# Side-chain changes in a minibinder against a bacterial Roadblock/LAMTOR2 domain-containing protein

The starting design was an 80-residue minibinder that lay against its target, a bacterial Roadblock/LAMTOR2 domain-containing protein, mainly through one strand and one helix.

Target sequence: MKDILNDLNDIPGVRGSLVVDLDGLVIASNLMSGLEERTISAMVANISSEIVRAMPRQDGLSGVQLQAAEGTVIFLNAPECLLAVIAEPGANIGLISIKMKASLERLLKVL

Starting design: SLTVLERLRIKYGGMITKVTAELKKLPEPIIVTIDMKDVLDLFEKELEEKGADKPDEEQEAMGMSVFAKNIANKVKEASQ

Modelled complex:
Amino acid sequence: MKDILNDLNDIPGVRGSLVVDLDGLVIASNLMSGLEERTISAMVANISSEIVRAMPRQDGLSGVQLQAAEGTVIFLNAPECLLAVIAEPGANIGLISIKMKASLERLLKVL
Amino acid sequence: SLTVLERLRIKYGGMITKVTAELKKLPEPIIVTIDMKDVLDLFEKELEEKGADKPDEEQEAMGMSVFAKNIANKVKEASQ
């Protein structure tokens, strides 16, 4: 699991990555200092949960981007967890998202 | 000088400017984008209405939930 997060952190502009369960508990993380692990994990879990709850059952959530002045939090939904990345302003979000989808497939194979 | 509710409005209202969600709708996925300005007014009003009488701990726990629910409602609205 840490190898997957380390690969994500090697992408230019990525400041950190984490795997969070659906209740907001951190399963694994690799964050640069100064990032608030508890706030990030709670926020992505709560936003994911509320979107899923609000949508009709036949609809689902693939992922979310939370854009801020200081950067972007990107997370992808899996059946039992969330994969999240924190990126600097100006980072290539498209490239990061492609890499995250590949990393999520790797992550699901070890679960 | 600042109340817990005012600090929560600054914390959550100042962090995020835009939310983009990819939804698994049929026949094909859709992407919706929410400007957080549209969420912040509702978030602030709801915090004032529901949180003013509560202990600080409860106000803090409520802030994340209210924030997430307002985002989710706007995503649902935009997806229809």
């Amino acid at each position: 699991m840490k190898d997957i997060l380390n690969d994500l952190n090697d992408i230019p502009g990525v400041r950190g990555s984490l795997v969070v369960d659906l209740d907001g508990l951190v399963i694994a993380s690799n964050l640069m200092s100064g990032l608030e692990e508890r706030t990030i994990s709670a926020m992505v879990a709560n936003i994911s949960s509320e979107i899923v709850r609000a949508m009709p059952r036949q609809d689902g959530l693939s992922g979310v981007q939370l854009q801020a002045a200081e950067g972007t939090v990107i997370f992808l939904n899996a059946p039992e967890c969330l994969l999240a990345v924190i990126a600097e302003p100006g980072a290539n979000i498209g490239l990061i998202s492609i890499k995250m989808k590949a990393s999520l497939e790797r992550l699901l194979k070890v679960l | 000088s600042l109340t817990v509710l005012e600090r929560l409005r600054i914390k959550y209202g100042g962090m995020i400017t835009k939310v983009t969600a990819e939804l698994k709708k049929l026949p094909e996925p859709i992407i919706v984008t929410i400007d957080m300005k549209d969420v912040l007014d509702l978030f602030e009003k709801e915090l004032e209405e529901k949180g003013a009488d509560k202990p600080d701990e409860e106000q803090e726990a409520m802030g994340m939930s209210v924030f997430a629910k307002n985002i989710a409602n706007k995503v649902k609205e935009a997806s229809q």

The binder's first strand paired with a target strand, forming backbone hydrogen bonds to Ser62, Gly63, Gln65 and Gln67, and the following loop met the target's Met55, Asp59 and Gly60. The binder's third helix rested along a target helix, from Ala42 to Ala54. All structures and outcomes were computed, and none was measured. Each step modified the best design so far, called the working design, and was judged against it.

## 1. V75T

Val75, in the binder's third helix, sat against the target's Ile51. The computed verdict on V75T was a probable large loss in affinity, and the change was dropped. The binder shifted, losing contacts with the target's Ala42 and Met43, while Thr75 only grazed Met55, Pro56 and Asp59. In this setting, a hydroxyl was probably a poor replacement for a methyl beside Ile51.

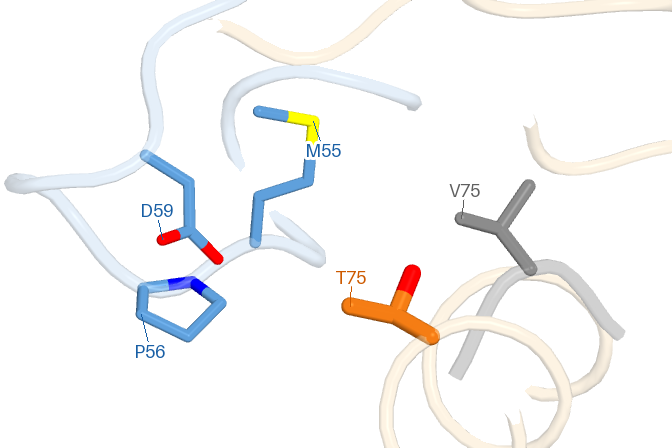
V75T near target Met55, Pro56 and Asp59, with the old binder laid onto the new pose, the old side chain gray, the new one orange and target residues blue. The close-ups each come from a single predicted structure, whose polar contacts are dashed; the text goes by what most predictions agree on, which may be fewer bonds.

## 2. E28N

Glu28 lay in a binder loop and had no lasting contact with the target. According to the prediction, the E28N variant bound about as well as the working design, which was retained. Asn28 also stayed clear of the target, which probably explained the tolerance.

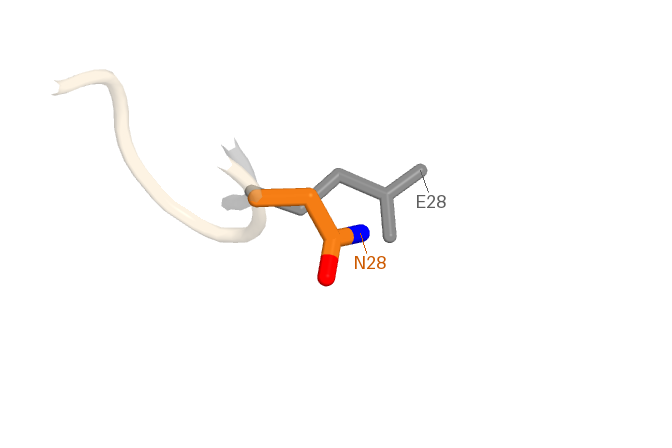
E28N, with no target residue near enough to be drawn.

## 3. A68H

Ala68, in the third helix, nestled among the target's Asn46, Ile47 and Glu50. A68H was predicted to be strongly detrimental to binding and was discarded. His68 formed hydrogen bonds to the target's Glu50 and Arg53, but the alanine's packing was lost, as were contacts made by the binder's Met15 and Met64. The ring was probably too bulky for such closely spaced helices.

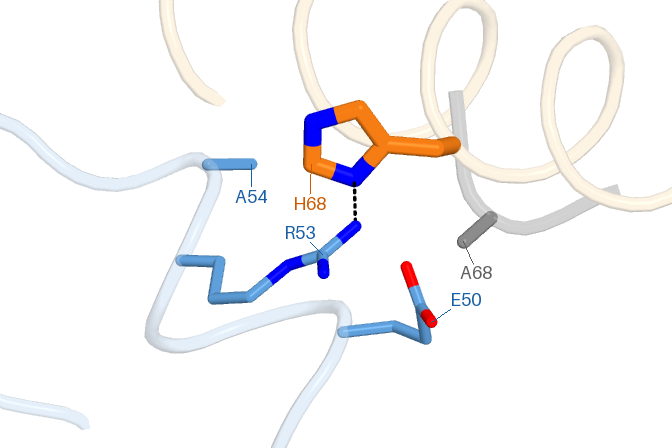
A68H with target Glu50, Arg53 and Ala54, the old binder laid onto the new pose.

## 4. T17N and K76R

Thr17, in the first strand, was hydrogen-bonded to the backbone of the target's Gln67, and Lys76, in the third helix, leaned on the target's Ala54 and Met55. The modelling pointed to a large loss in affinity, so neither change was kept. The variant could not be placed reliably on the target, leaving no contacts to show which change was responsible.

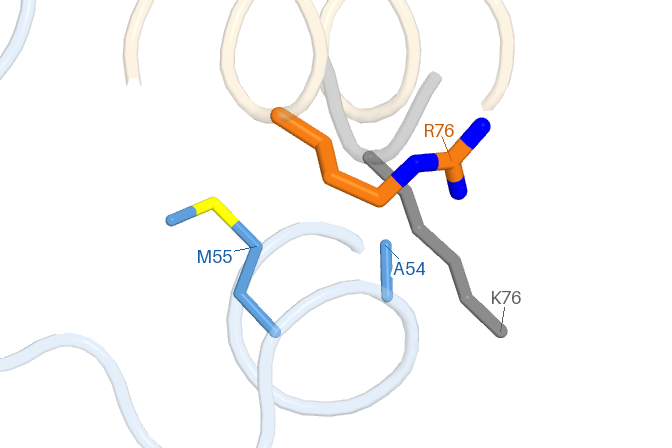
K76R with target Ala54 and Met55.

## 5. F67Y and A68E

In the third helix, Phe67 brushed the target's Met43, while Ala68 fitted against Asn46, Ile47 and Glu50. The variant was predicted to bind far worse than the working design and was set aside. Tyr67 found no steady partner. Glu68 touched the target's Ile47 and hydrogen-bonded to Asn46, but the binder's Met15 and Met64 again lost contacts. Crowding at position 68, or repulsion from the target's Glu50, may have contributed, although neither change was tested alone.

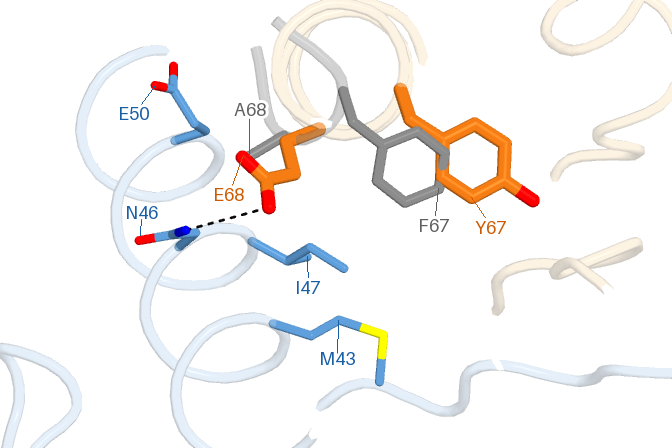
F67Y and A68E with target Met43, Asn46, Ile47 and Glu50.

## 6. K11S and T20I

Lys11, in the first helix, just reached the target's Thr39, and Thr20, in the first strand, paired through its backbone with the target's Gln65. The combination was expected to harm binding severely and was not carried forward. No dependable bound arrangement emerged, so this step alone could not assign the loss to either change.

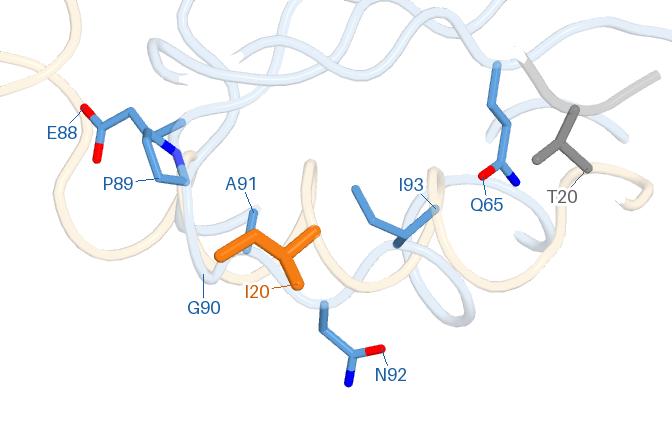
T20I laid onto the earlier design's pose, with target Gln65 and the stretch from Glu88 to Ile93.

## 7. K24P and K76Y

The binder's loop residue Lys24 made a backbone hydrogen bond to the target's Gly60 and also touched Ser62, while Lys76 lay over the target's Ala54 and Met55. The prediction suggested a gain in affinity, and the variant became the working design.

Pro24 gave up the hydrogen bond and settled against the target's Gly60 and Leu61, and Tyr76 kept the lysine's partners. The binder's Leu23 moved from Met55 to the target's Gln58 and Leu61, and its neighbour Lys25 also reached Gln58. Proline may have stiffened the loop in a useful shape, and tyrosine may have covered a nonpolar patch more fully, but their contributions were not separated.

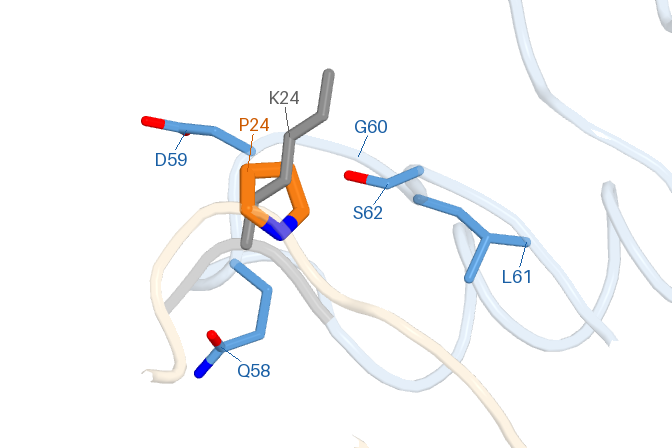
K24P with target residues Gln58 to Ser62.

## 8. L23F and V75T

The binder's Leu23 now touched the target's Gln58 and Leu61, and Val75 still met the target's Ile51. As modelled, the variant bound much like the working design, which stayed in place. Phe23 kept the leucine's partners and added the target's Ile51 and Met55, while Thr75 rested on Met55. The ring may have supplied the cover for Ile51 that threonine gave up, although the changes adopted since step 1 could also have softened the effect of V75T.

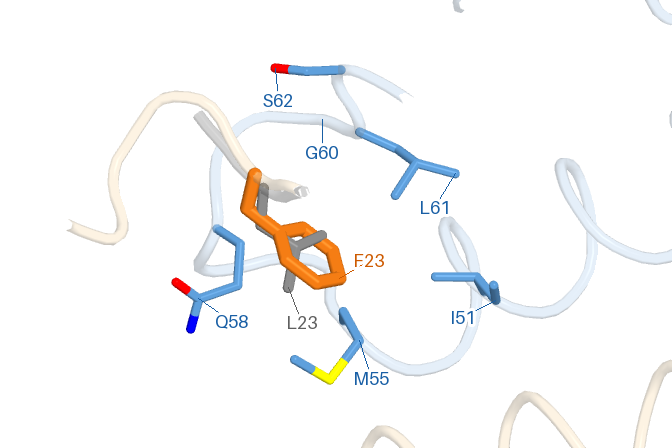
L23F with target Ile51, Met55, Gln58 and Leu61.

## 9. L23F and S65N

The same replacement of Leu23, beside the target's Gln58 and Leu61, was combined with a change at Ser65, a third-helix residue that skimmed the target's Glu50. The pair was predicted to be neutral for binding and was not adopted. Phe23 again reached the target's Ile51 and Met55, and Asn65 hydrogen-bonded to the target's Asn46 and Glu50. The contacts did not explain why these additions brought no benefit.

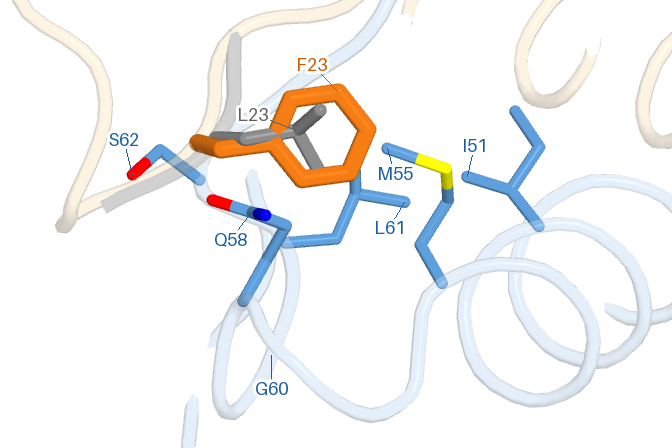
L23F among target Ile51, Met55, Gln58 and Gly60 to Ser62.

## 10. Y12I and I71Y

Tyr12, in the first helix, lay against the target's Thr39, and Ile71, in the third, against the target's Ile47. The computed result was a steep fall in affinity, and both changes were rejected. The binder had no well-defined position on the target. Tyrosine may have been too large or too polar for the space beside Ile47, but a cost from Y12I could not be excluded.

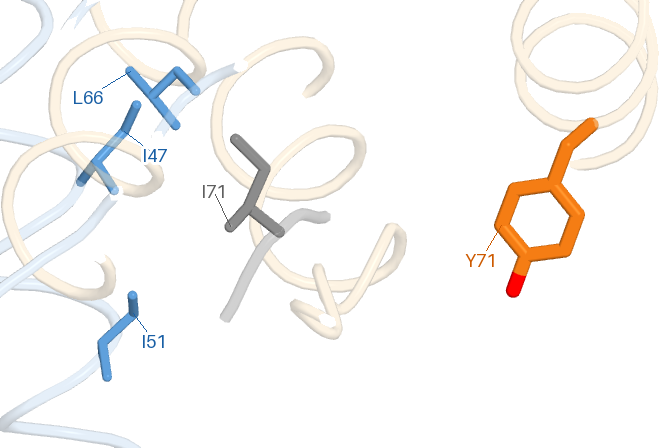
I71Y laid onto the earlier design's pose, with target Ile47, Ile51 and Leu66.

## 11. S65N

The binder's Ser65, in marginal contact with the target's Glu50, was next changed alone. According to the prediction, the S65N variant bound no differently from the working design, so serine remained. Asn65 hydrogen-bonded to Glu50, while the binder's Ile16 lost touch with the target's Leu66. The new bond probably did little more than replace bonds to water.

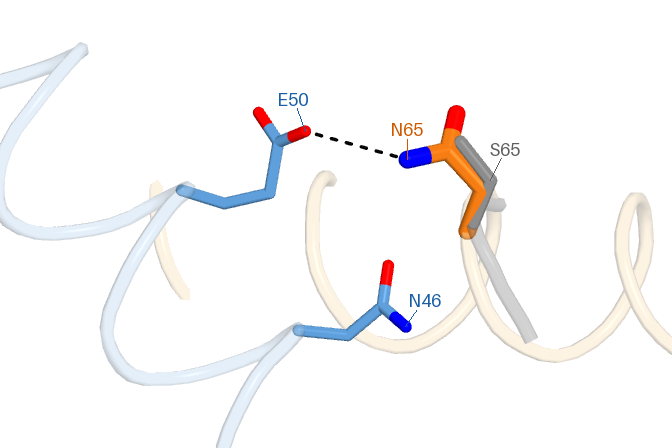
S65N with target Asn46 and Glu50.

## 12. T17I

Thr17, in the first strand, shared a backbone hydrogen bond with the target's Gln67. T17I was predicted to be highly beneficial for binding and entered the working design.

Ile17 lost that bond but packed against the target's Leu66. The binder's Phe67 also reached Leu66, and its Met15 gained the target's Ala68, whereas Ile16 and Lys18 of the binder stopped packing against Leu66 and Gln67, respectively. Isoleucine has threonine's strand-favoring branched shape without the hydroxyl, and it probably consolidated a hydrophobic cluster around Leu66.

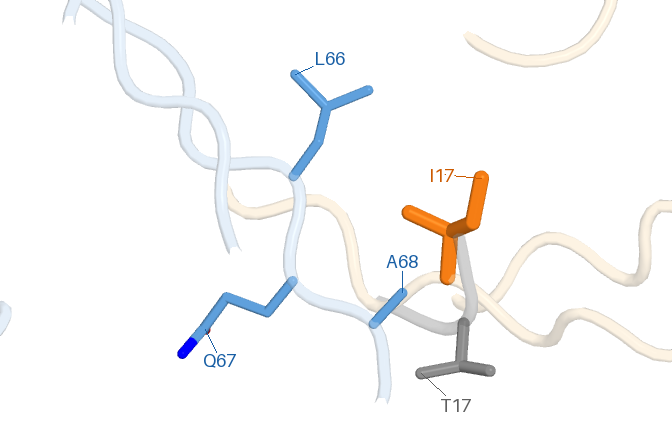
T17I with target Leu66, Gln67 and Ala68.

## 13. V19Q

Val19, two residues along the same binder strand, also contacted the target's Leu66. The modelling indicated a large loss in affinity for V19Q, and valine was kept. No reliable complex was obtained. A plausible reason was that glutamine put a polar amide into a nonpolar cluster that offered it few hydrogen-bonding partners.

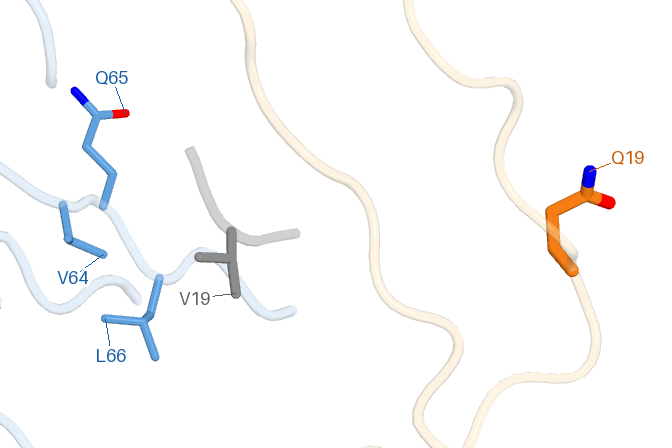
V19Q laid onto the earlier design's pose, with target Val64, Gln65 and Leu66.

## 14. A72D

Ala72, in the third helix, sat close against the target's Glu50 and Ile51. The A72D variant was expected to bind far more weakly than the working design and was dropped. Asp72 made only glancing contact with the target's Ala54, and the binder's Met15, Val19 and Lys25 each lost a partner. A carboxylate was probably unwelcome between an acidic and a hydrophobic side chain.

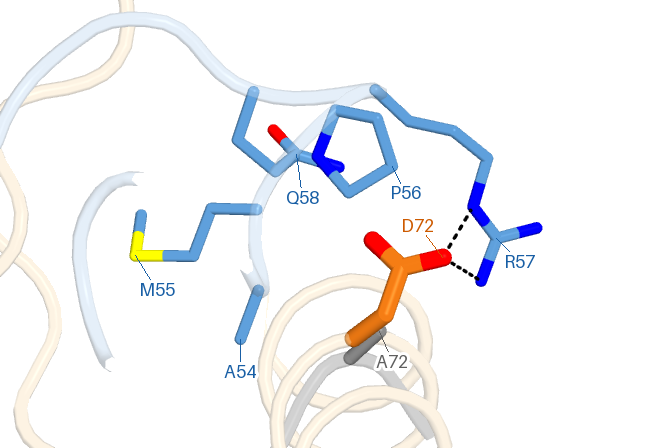
A72D with target residues Ala54 to Gln58, the old binder laid onto the new pose.

## 15. S79A

Ser79, near the end of the third helix, touched the target's Met55. S79A was computed to be neutral for binding, and the working design was unchanged. Ala79 made the same contact, suggesting that the hydroxyl contributed little.

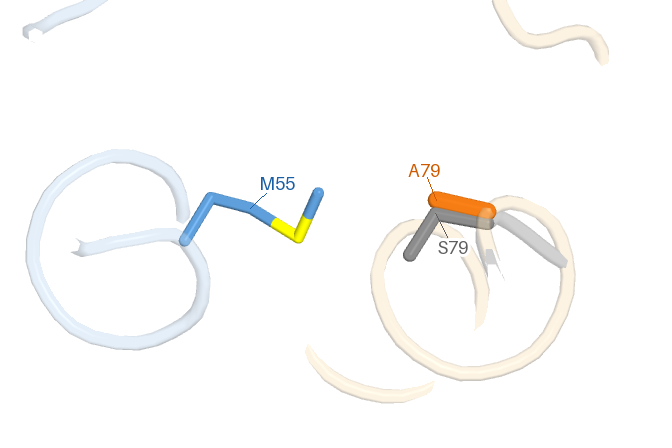
S79A with target Met55.

## 16. T20I

The binder's Thr20 was paired through its backbone with the target's Gln65. The prediction for T20I alone showed no real difference in affinity, and threonine stayed. Ile20 preserved the hydrogen bond and added packing against Gln65, while the binder's Phe67 left the target's Leu66. This tolerance hinted that the loss in step 6 came from K11S or from the combination, although the working design had since changed.

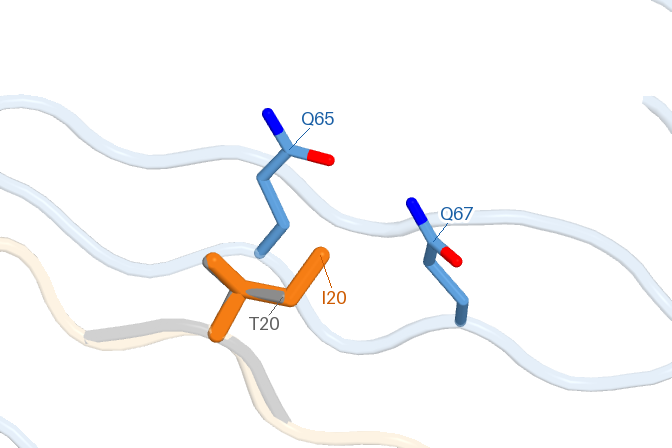
T20I with target Gln65 and Gln67.

## The resulting design and the target's preferences

The best design overall came from step 12 and carried T17I, K24P and K76Y. It was predicted to bind far better than the starting design, with a confidently modelled interface.

Final design: SLTVLERLRIKYGGMIIKVTAELPKLPEPIIVTIDMKDVLDLFEKELEEKGADKPDEEQEAMGMSVFAKNIANKVYEASQ

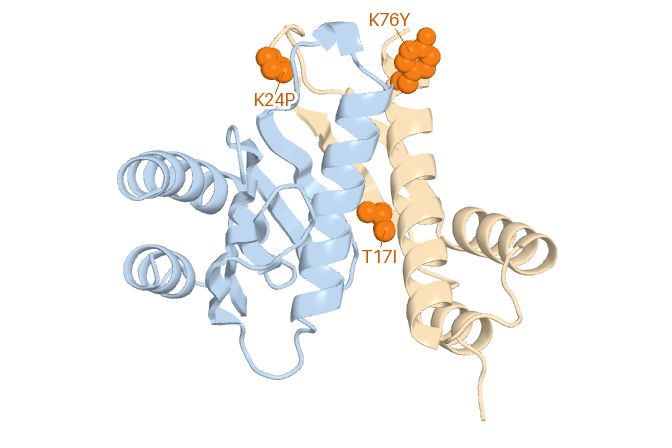
The final complex, with the target pale blue, the binder pale orange and the side chains that differ from the start as orange spheres.

The predictions favored a binder strand whose backbone, at positions 18, 20 and 22, paired with the target between Ser62 and Gln67, and whose branched hydrophobic residues at 17 and 19 covered the target's Leu66. Isoleucine at 17 gave the only gain traceable to a single change. Proline at 24 and tyrosine at 76 were favored as a pair, with the binder loop following the target from Gln58 to Leu61 and the aromatic ring lying over Ala54 and Met55.

Along the third helix, the favored design kept alanine at 68 and 72, with nonpolar Met64, Phe67, Ile71 and Val75 facing the target's Met43, Ile47 and Ile51. Binder positions 20, 28, 65 and 79 tolerated the single changes tried, and added side-chain hydrogen bonds to the target helix brought no predicted gain. The predictions argued against bulk or charge at 68 and 72 and against glutamine at 19. They also called for caution with threonine at 75, which was tolerated only alongside Phe23 in a later working design.